# Designing a nanobody against a transporter associated domain

The target is a transporter associated domain-containing protein from Micromonosporaceae.

Target sequence: MVRETDGALLLPGDFPLHDLPDVGVRLTFPLPRDYTTVAGLVLAGLGRLPTGPGDTVRLPGLTVEVVEVADRAVRRVRLRGPAAQC

Starting nanobody, numbered sequentially along the chain: QVQLQESGGGLVQAGGSLRLSCAASGRTSSIRLMGWFRQAPGKEREFVAAISVRIGILYDADSVKGRFAISRDNAKNTVYLQMNSLKPEDTAVYYCAASLTSSPRFSVSDFSYWGQGTQVTVSS

Computed backbone of the complex, before any changes:
């Protein structure tokens, strides 16, 4: 986990969604416990395989941007927005 | 058997705001996406915005990006469309729609349930 100087949060794609509160991300929309990782969220939101850096998925108060793809998997993401500013 | 009921339409001057509501009732547990389409006279029904109901992923058409915001009440099967900075081009009948799939493909054929529509008129 890396906090960038502009307040954005870098996470590995396999970071568990239910651990987001541990890194200061507060969602205003309930997250079902059966959801797995940030990469899984991105794939569900895109509805396709990732094409490369720059693919984004939006939630209330949060933008999740793909920053690294390898082997057709999302390896790293950047989180931005009010929900990521804690 | 899902019923959708829109409310909140009306007449507003350009630059103004309106908030649309859509309440879902019936067998709502199968709904995966809820959202809004609109149809201006003489035009095809077009996608406006949608939200995934399980995790809250937000989608919007480029024509309304930055001006319209979709949201969902966590405790209710109700979605809202906050429409700001309205333009005469936004004049249309706005339809609430629900899909049984979570696929982010936003054609009319991807949505299984439709409300009756609510008129939004933006005067210059």
């Amino acid at each position: 986990m890396v906090r960038e100087t502009d307040g954005a949060l870098l996470l590995p794609g396999d970071f568990p969604l239910h651990d987001l509160p541990d890194v200061g991300v507060r969602l205003t929309f309930p997250l079902p416990r059966d959801y797995t990782t940030v990469a899984g969220l991105v794939l569900a939101g895109l509805g396709r395989l990732p094409t490369g850096p720059g693919d984004t998925v939006r939630l209330p108060g949060l933008t999740v941007e793909v920053v690294e793809v390898a082997d057709r998997a999302v390896r790293r993401v950047r989180l931005r927005g009010p929900a990521a500013q804690c | 058997q899902v019923q959708l009921q829109e409310s909140g339409g009306g007449l507003v001057q350009a630059g103004g705001s309106l908030r649309l509501s859509c309440a879902a009732s019936g067998r709502t547990s199968s709904i995966r996406l809820m959202g809004w389409f609109r149809q201006a006279p003489g035009k095809e029904r077009e996608f406006v915005a949608a939200i995934s109901v399980r995790i809250g992923i937000l989608y919007d058409a480029d024509s309304v990006k930055g001006r319209f915001a979709i949201s969902r009440d966590n405790a209710k099967n109700t979605v809202y469309l906050q429409m700001n900075s309205l333009k005469p081009e936004d004049t249309a009948v706005y339809y609430c729609a629900a899909s049984l799939t979570s696929s982010p493909r936003f054609s009319v054929s991807d949505f299984s349930y439709w409300g009756q529509g609510t008129q939004v008129t933006v005067s210059s």

All structures and effects on binding described here are computed predictions, not measurements.

## Position 103 in CDR3

Round 1 makes the mutation S103R, and the nanobody is predicted to attach more firmly than the starting design. Neither serine nor arginine keeps a steady contact with the target in this model, so the contacts do not explain the gain. This variant becomes the reference, the design on which further mutations are made and against which they are judged.

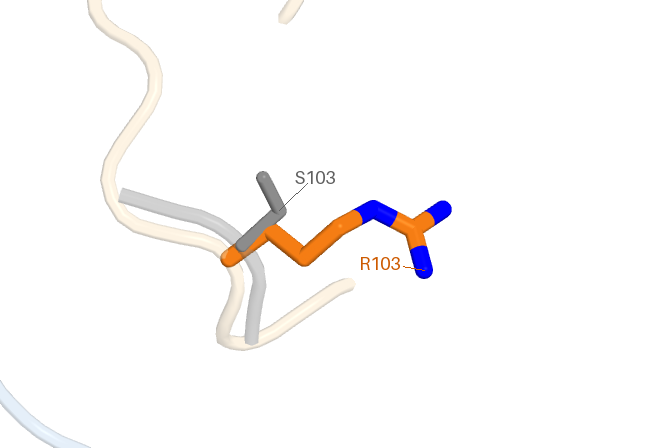
S103R, with no target residue near enough to draw; close-ups show old side chains in gray, new ones in orange and target residues in blue. Only one of the repeated predictions is pictured each time, with dashes for its possible hydrogen bonds; the text counts only contacts that most of the models share.

## CDR2 and the target's hydrophobic surface

Round 2 assesses I55L, G56R and L58Q, and the variant is predicted to underperform the reference by far. In the reference, binder I55 rests against target P32, Y35 and L41, while binder L58 lies along target R58, L59 and P60 and forms a backbone-to-backbone hydrogen bond with R58. The variant cannot be placed reliably. Crowding and added polarity are plausible causes, but the mutations cannot be separated.

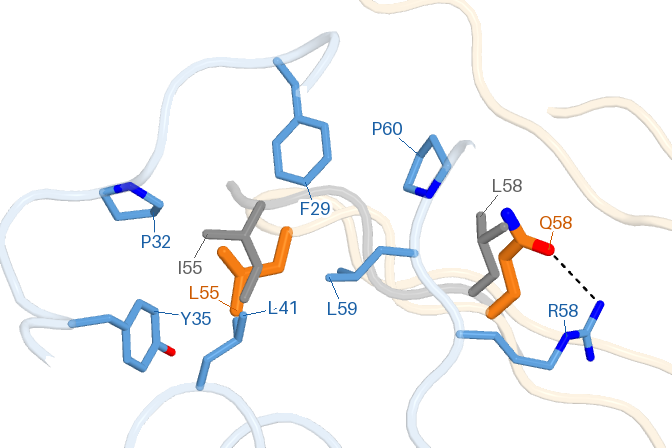
I55L and L58Q, with target F29, P32, Y35, L41, R58, L59 and P60.

Round 3 combines R54S, I57F and P104G, and predicted binding surpasses that of the reference. Binder I57 contacts target L41, G45 and V57; phenylalanine keeps these and adds A44 and L59. Meanwhile, R54S gives up a salt bridge with target D34, P104G gives up contact with target G47, and binder I55 loses Y35 and L41. Fuller coverage of a nonpolar patch may outweigh these losses, although no mutation is isolated. All three enter the reference.

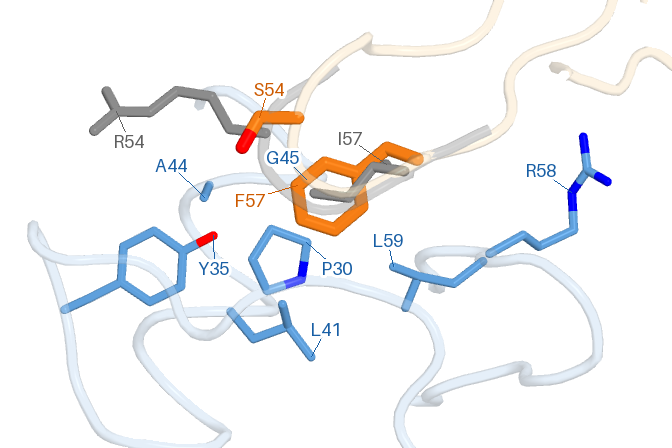
I57F and R54S, with target P30, Y35, L41, A44, G45, R58 and L59.

Round 4 swaps in F57L and Y59I, which are predicted to impair binding severely. No dependable binding arrangement emerges. Leucine is hydrophobic but lacks the broad ring of F57, and isoleucine has no hydroxyl to replace binder Y59 in its hydrogen bond to the backbone of target G45. Either loss could matter.

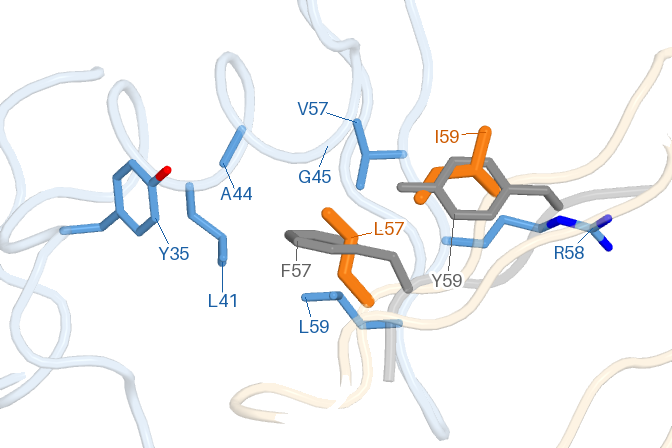
F57L and Y59I, with target Y35, L41, A44, G45, V57, R58 and L59.

Round 5 introduces G56L alone, and the nanobody is expected to attach less firmly. Binder G56 only grazes target R58, L59 and P60, whereas leucine makes real contact with F29 and P60. More contact is therefore no guarantee of improvement. Glycine may allow a backbone shape or a close approach that a side chain disturbs.

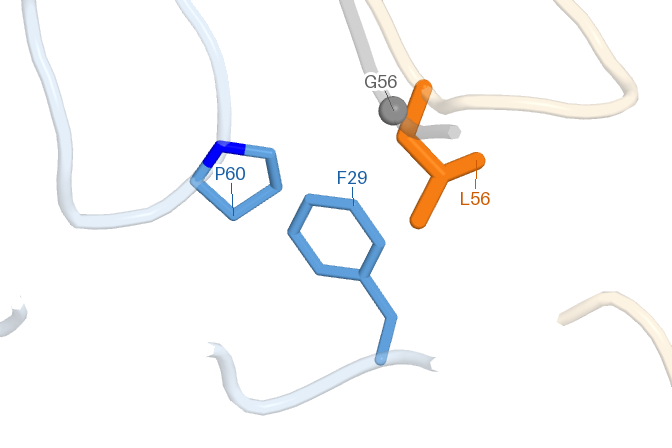
G56L, with target F29 and P60.

Round 6 tests F57S with R103N, and the variant falls far short of the reference in predicted binding. Serine merely brushes the patch that the ring covers. Binder R103, which in the current reference hydrogen bonds to the backbone of target G47, gives way to an asparagine that hardly reaches it. Binder I55 picks up target Y35, L41 and A44, apparently without compensating.

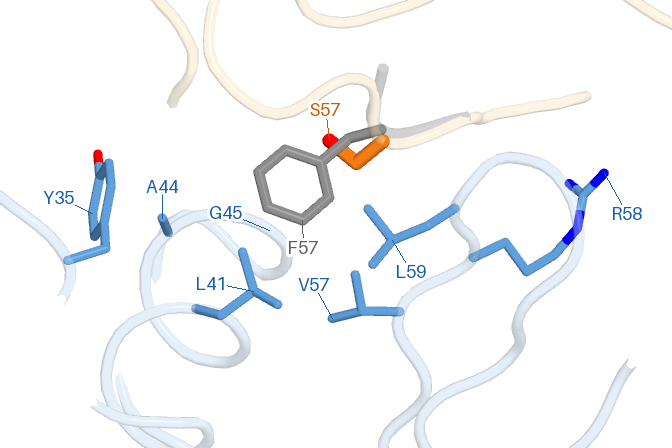
F57S, with target Y35, L41, A44, G45, V57, R58 and L59.

Round 7 brings together S54E, G56L and F57Y, and predicted binding trails the reference by a wide margin. Binder Y57 keeps the contacts of phenylalanine and adds a hydrogen bond to the backbone of target L41. Binder E54 meets target P32, L56 again meets F29 and P60, and I55 regains Y35. The contacts alone do not explain the drop. G56L is unfavorable by itself; a glutamate beside a nonpolar proline, or a hydroxyl drawn out of water, may add to its cost.

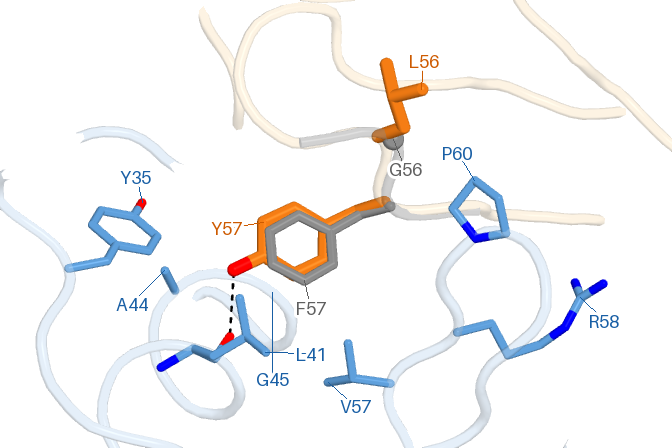
F57Y and G56L, with target Y35, L41, A44, G45, V57, R58 and P60.

## CDR2 along the target's strand and helix

Round 8 puts F57V and L58P into the reference, and they are predicted to weaken binding greatly. The nanobody's position becomes uncertain. Valine offers much less surface than phenylalanine. Proline has no backbone NH and restricts the chain's shape, so it may disrupt the pairing between binder position 58 and R58 in the target's strand.

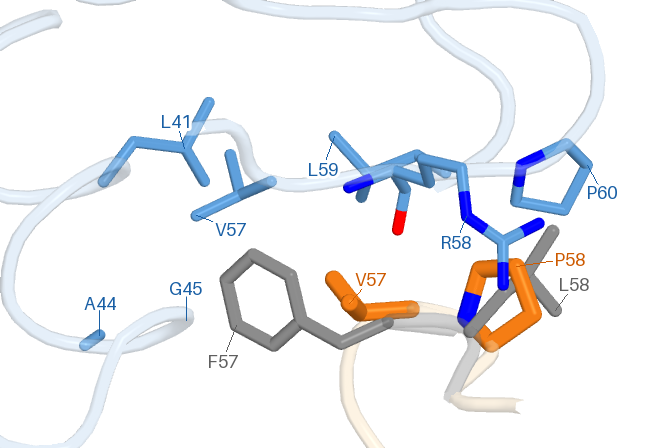
F57V and L58P laid onto the earlier design's pose, with target L41, A44, G45, V57, R58, L59 and P60.

With F57T and Y59S in round 9, the nanobody is expected to attach far less firmly. Again there is no trustworthy arrangement to inspect. Threonine is small and partly polar for the patch between the target's helix and strand. Serine retains a hydroxyl, but is probably too short to reach the backbone of target G45 as tyrosine does.

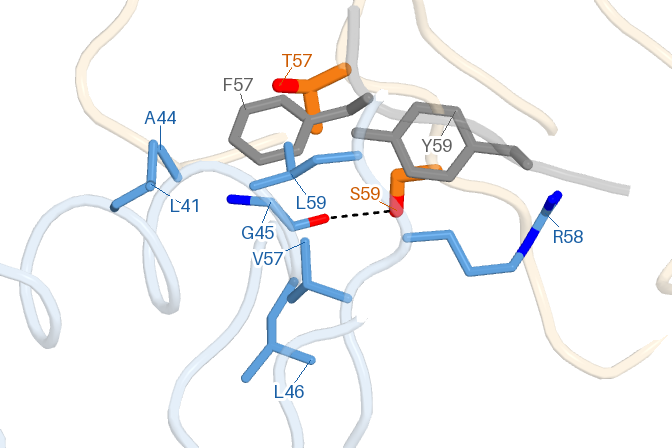
F57T and Y59S, with target L41, A44, G45, L46, V57, R58 and L59.

Round 10 assesses I55Y and F57Q, and the variant is predicted to perform much worse than the reference. There, binder I55 sits against target F29, P32 and L59, the last of which it shares with binder F57. The variant has no well-defined placement. Both mutations bring polar groups to a largely nonpolar surface, and a ring at 55 evidently does not make up for losing the one at 57.

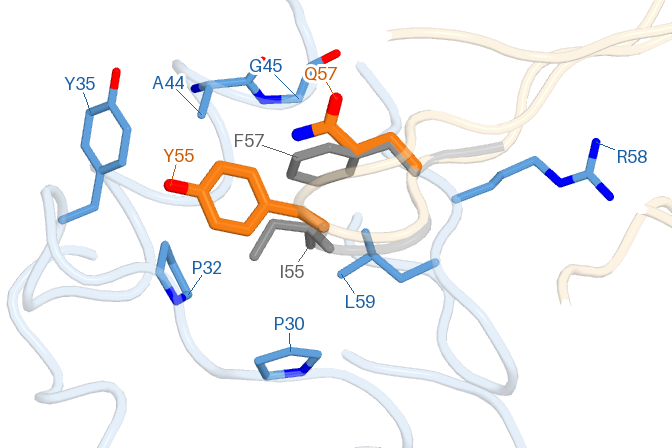
I55Y and F57Q, with target P30, P32, Y35, A44, G45, R58 and L59.

Round 11 combines I55L, F57L and L58V, and predicted binding lags far behind the reference. All three side chains stay hydrophobic, yet the nanobody cannot be positioned with confidence. This suggests that size and branching matter as well as hydrophobicity, though it does not show which position is the most sensitive.

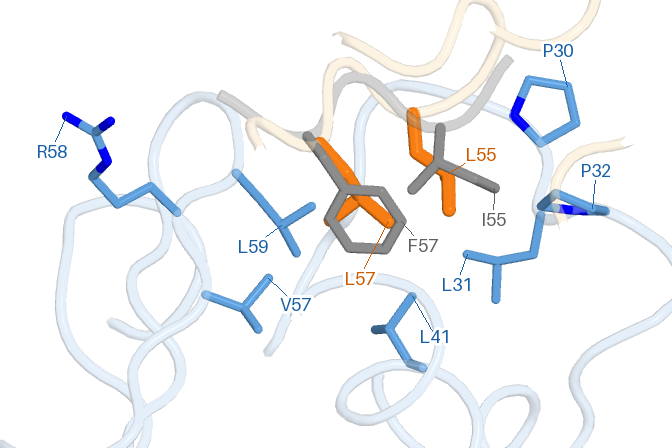
F57L and I55L, with target P30, L31, P32, L41, V57, R58 and L59.

Round 12 swaps in S54Y, I55F and G56S, which are predicted to impair binding. Binder Y54 rests on target P32, and S56 on P60. Binder F55 keeps P32 but trades F29 and L59 for Y35 and L41. These contacts look reasonable and do not account for the loss. The result is consistent with a preference for glycine at 56, but the two new rings could also contribute.

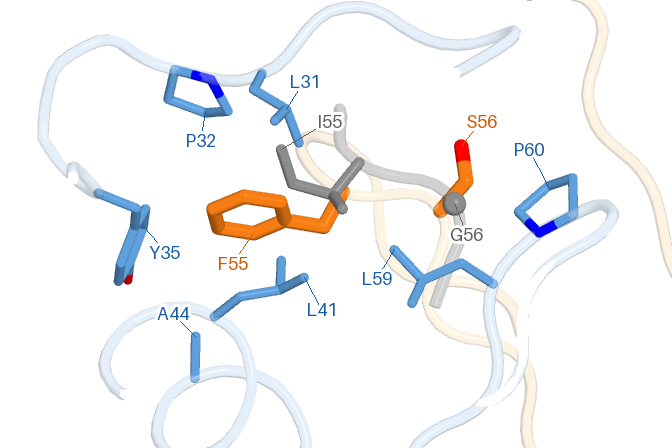
I55F and G56S, with target L31, P32, Y35, L41, A44, L59 and P60.

Carrying F57V, Y59G and R103S in round 13, the nanobody is expected to attach much less firmly. The mutations shrink the side chain on the hydrophobic patch and remove those that hydrogen bond to the backbone of target G45 and G47. No reliable arrangement is found, plausibly because several supports go at once.

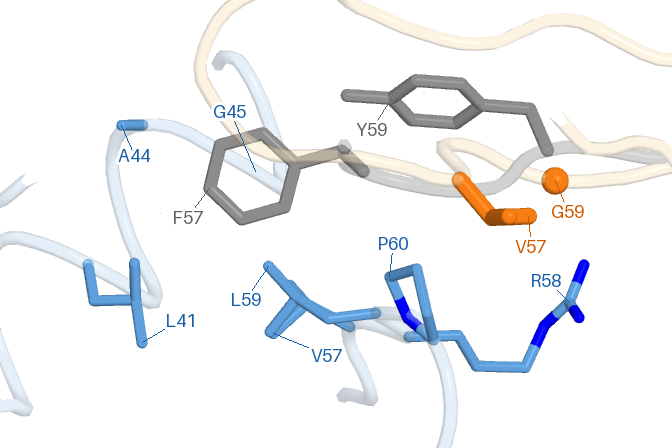
F57V and Y59G laid onto the earlier design's pose, with target L41, A44, G45, V57, R58, L59 and P60.

## CDR1 and the margins of the interface

Round 14 assesses R32K and L33N in the binder's CDR1, and the variant is predicted to outperform the reference. Neither position holds a steady target contact before or after, so the contacts offer no explanation. An indirect effect on loop shape is possible. Both mutations are carried into the reference.

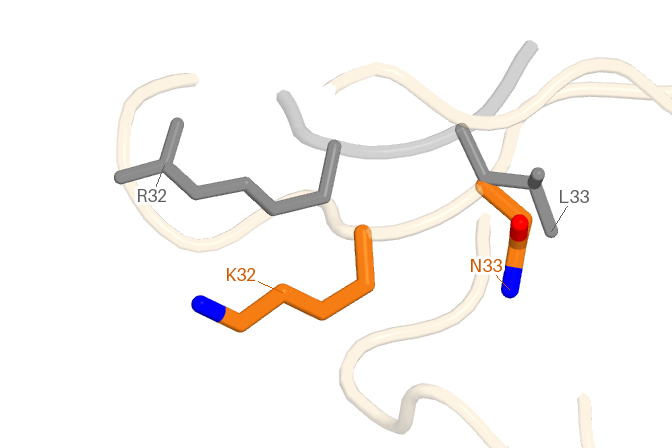
R32K and L33N, with no target residue near enough to draw.

Round 15 pairs V53T with F106L, and predicted binding resembles that of the reference. These binder positions, in CDR2 and CDR3, make no lasting contact with the target in either form, which fits their apparent tolerance of change. The reference stays as it is.

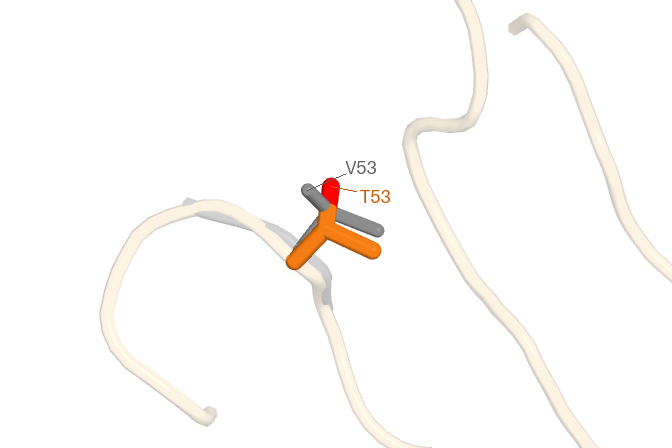
V53T, with no target residue near enough to draw.

Round 16 introduces S54A, Y59E and G104Q, which are predicted to impair binding sharply. Little changes at binder 54, which still skims target P30, or at 104, which remains in marginal contact with target G47. Binder E59 loses the hydrogen bond to target G45 and only brushes target R58, without forming a salt bridge. Losing the tyrosine is the likeliest cause, although it is not tested alone.

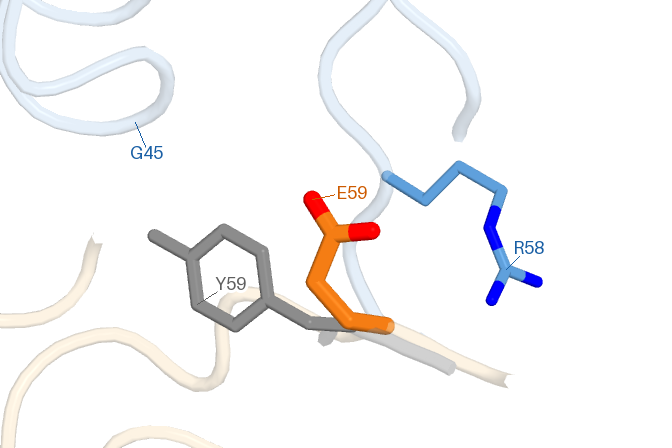
Y59E, with target G45 and R58.

## The complex and what the target wants

The best design is the reference from round 14, carrying R32K, L33N, R54S, I57F, S103R and P104G. Its predicted binding is far better than that of the starting design, and its interface is modelled with confidence.

Final sequence: QVQLQESGGGLVQAGGSLRLSCAASGRTSSIKNMGWFRQAPGKEREFVAAISVSIGFLYDADSVKGRFAISRDNAKNTVYLQMNSLKPEDTAVYYCAASLTSRGRFSVSDFSYWGQGTQVTVSS

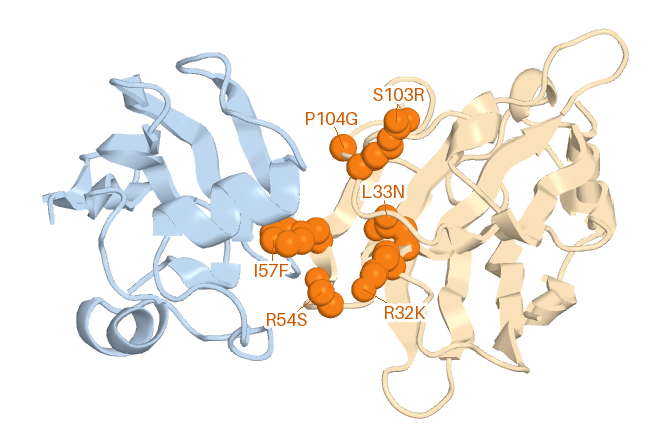
The whole final complex, with the target in pale blue, the nanobody in pale orange and side chains that differ from the start as orange spheres.

The predictions favor an interface carried by CDR2, centered on phenylalanine at binder 57 against target L41, A44, G45, V57 and L59. Every variant replacing that phenylalanine fares far worse, though each also carries other mutations. Beside it, they favor isoleucine at binder 55 against target F29, P30, P32 and L59, and glycine at 56, where leucine alone lowers predicted binding.

At binder 58, the models favor leucine, with its side chain along target R58, L59 and P60 and its backbone free to pair with R58. At binder 59, they favor tyrosine, long enough to hydrogen bond to the backbone of target G45. Framework D60 forms a salt bridge with target R58, while framework K65 places a like charge near that arginine; neither is varied here.

Arginine at binder 103 and the K32 and N33 pair are worth keeping for their predicted gains, although the final contacts do not explain them. The original salt bridge to target D34 appears dispensable. The predictions argue against smaller or polar replacements for F57 or shorter ones for Y59, against proline at binder 58, and against filling position 56 simply to add contact.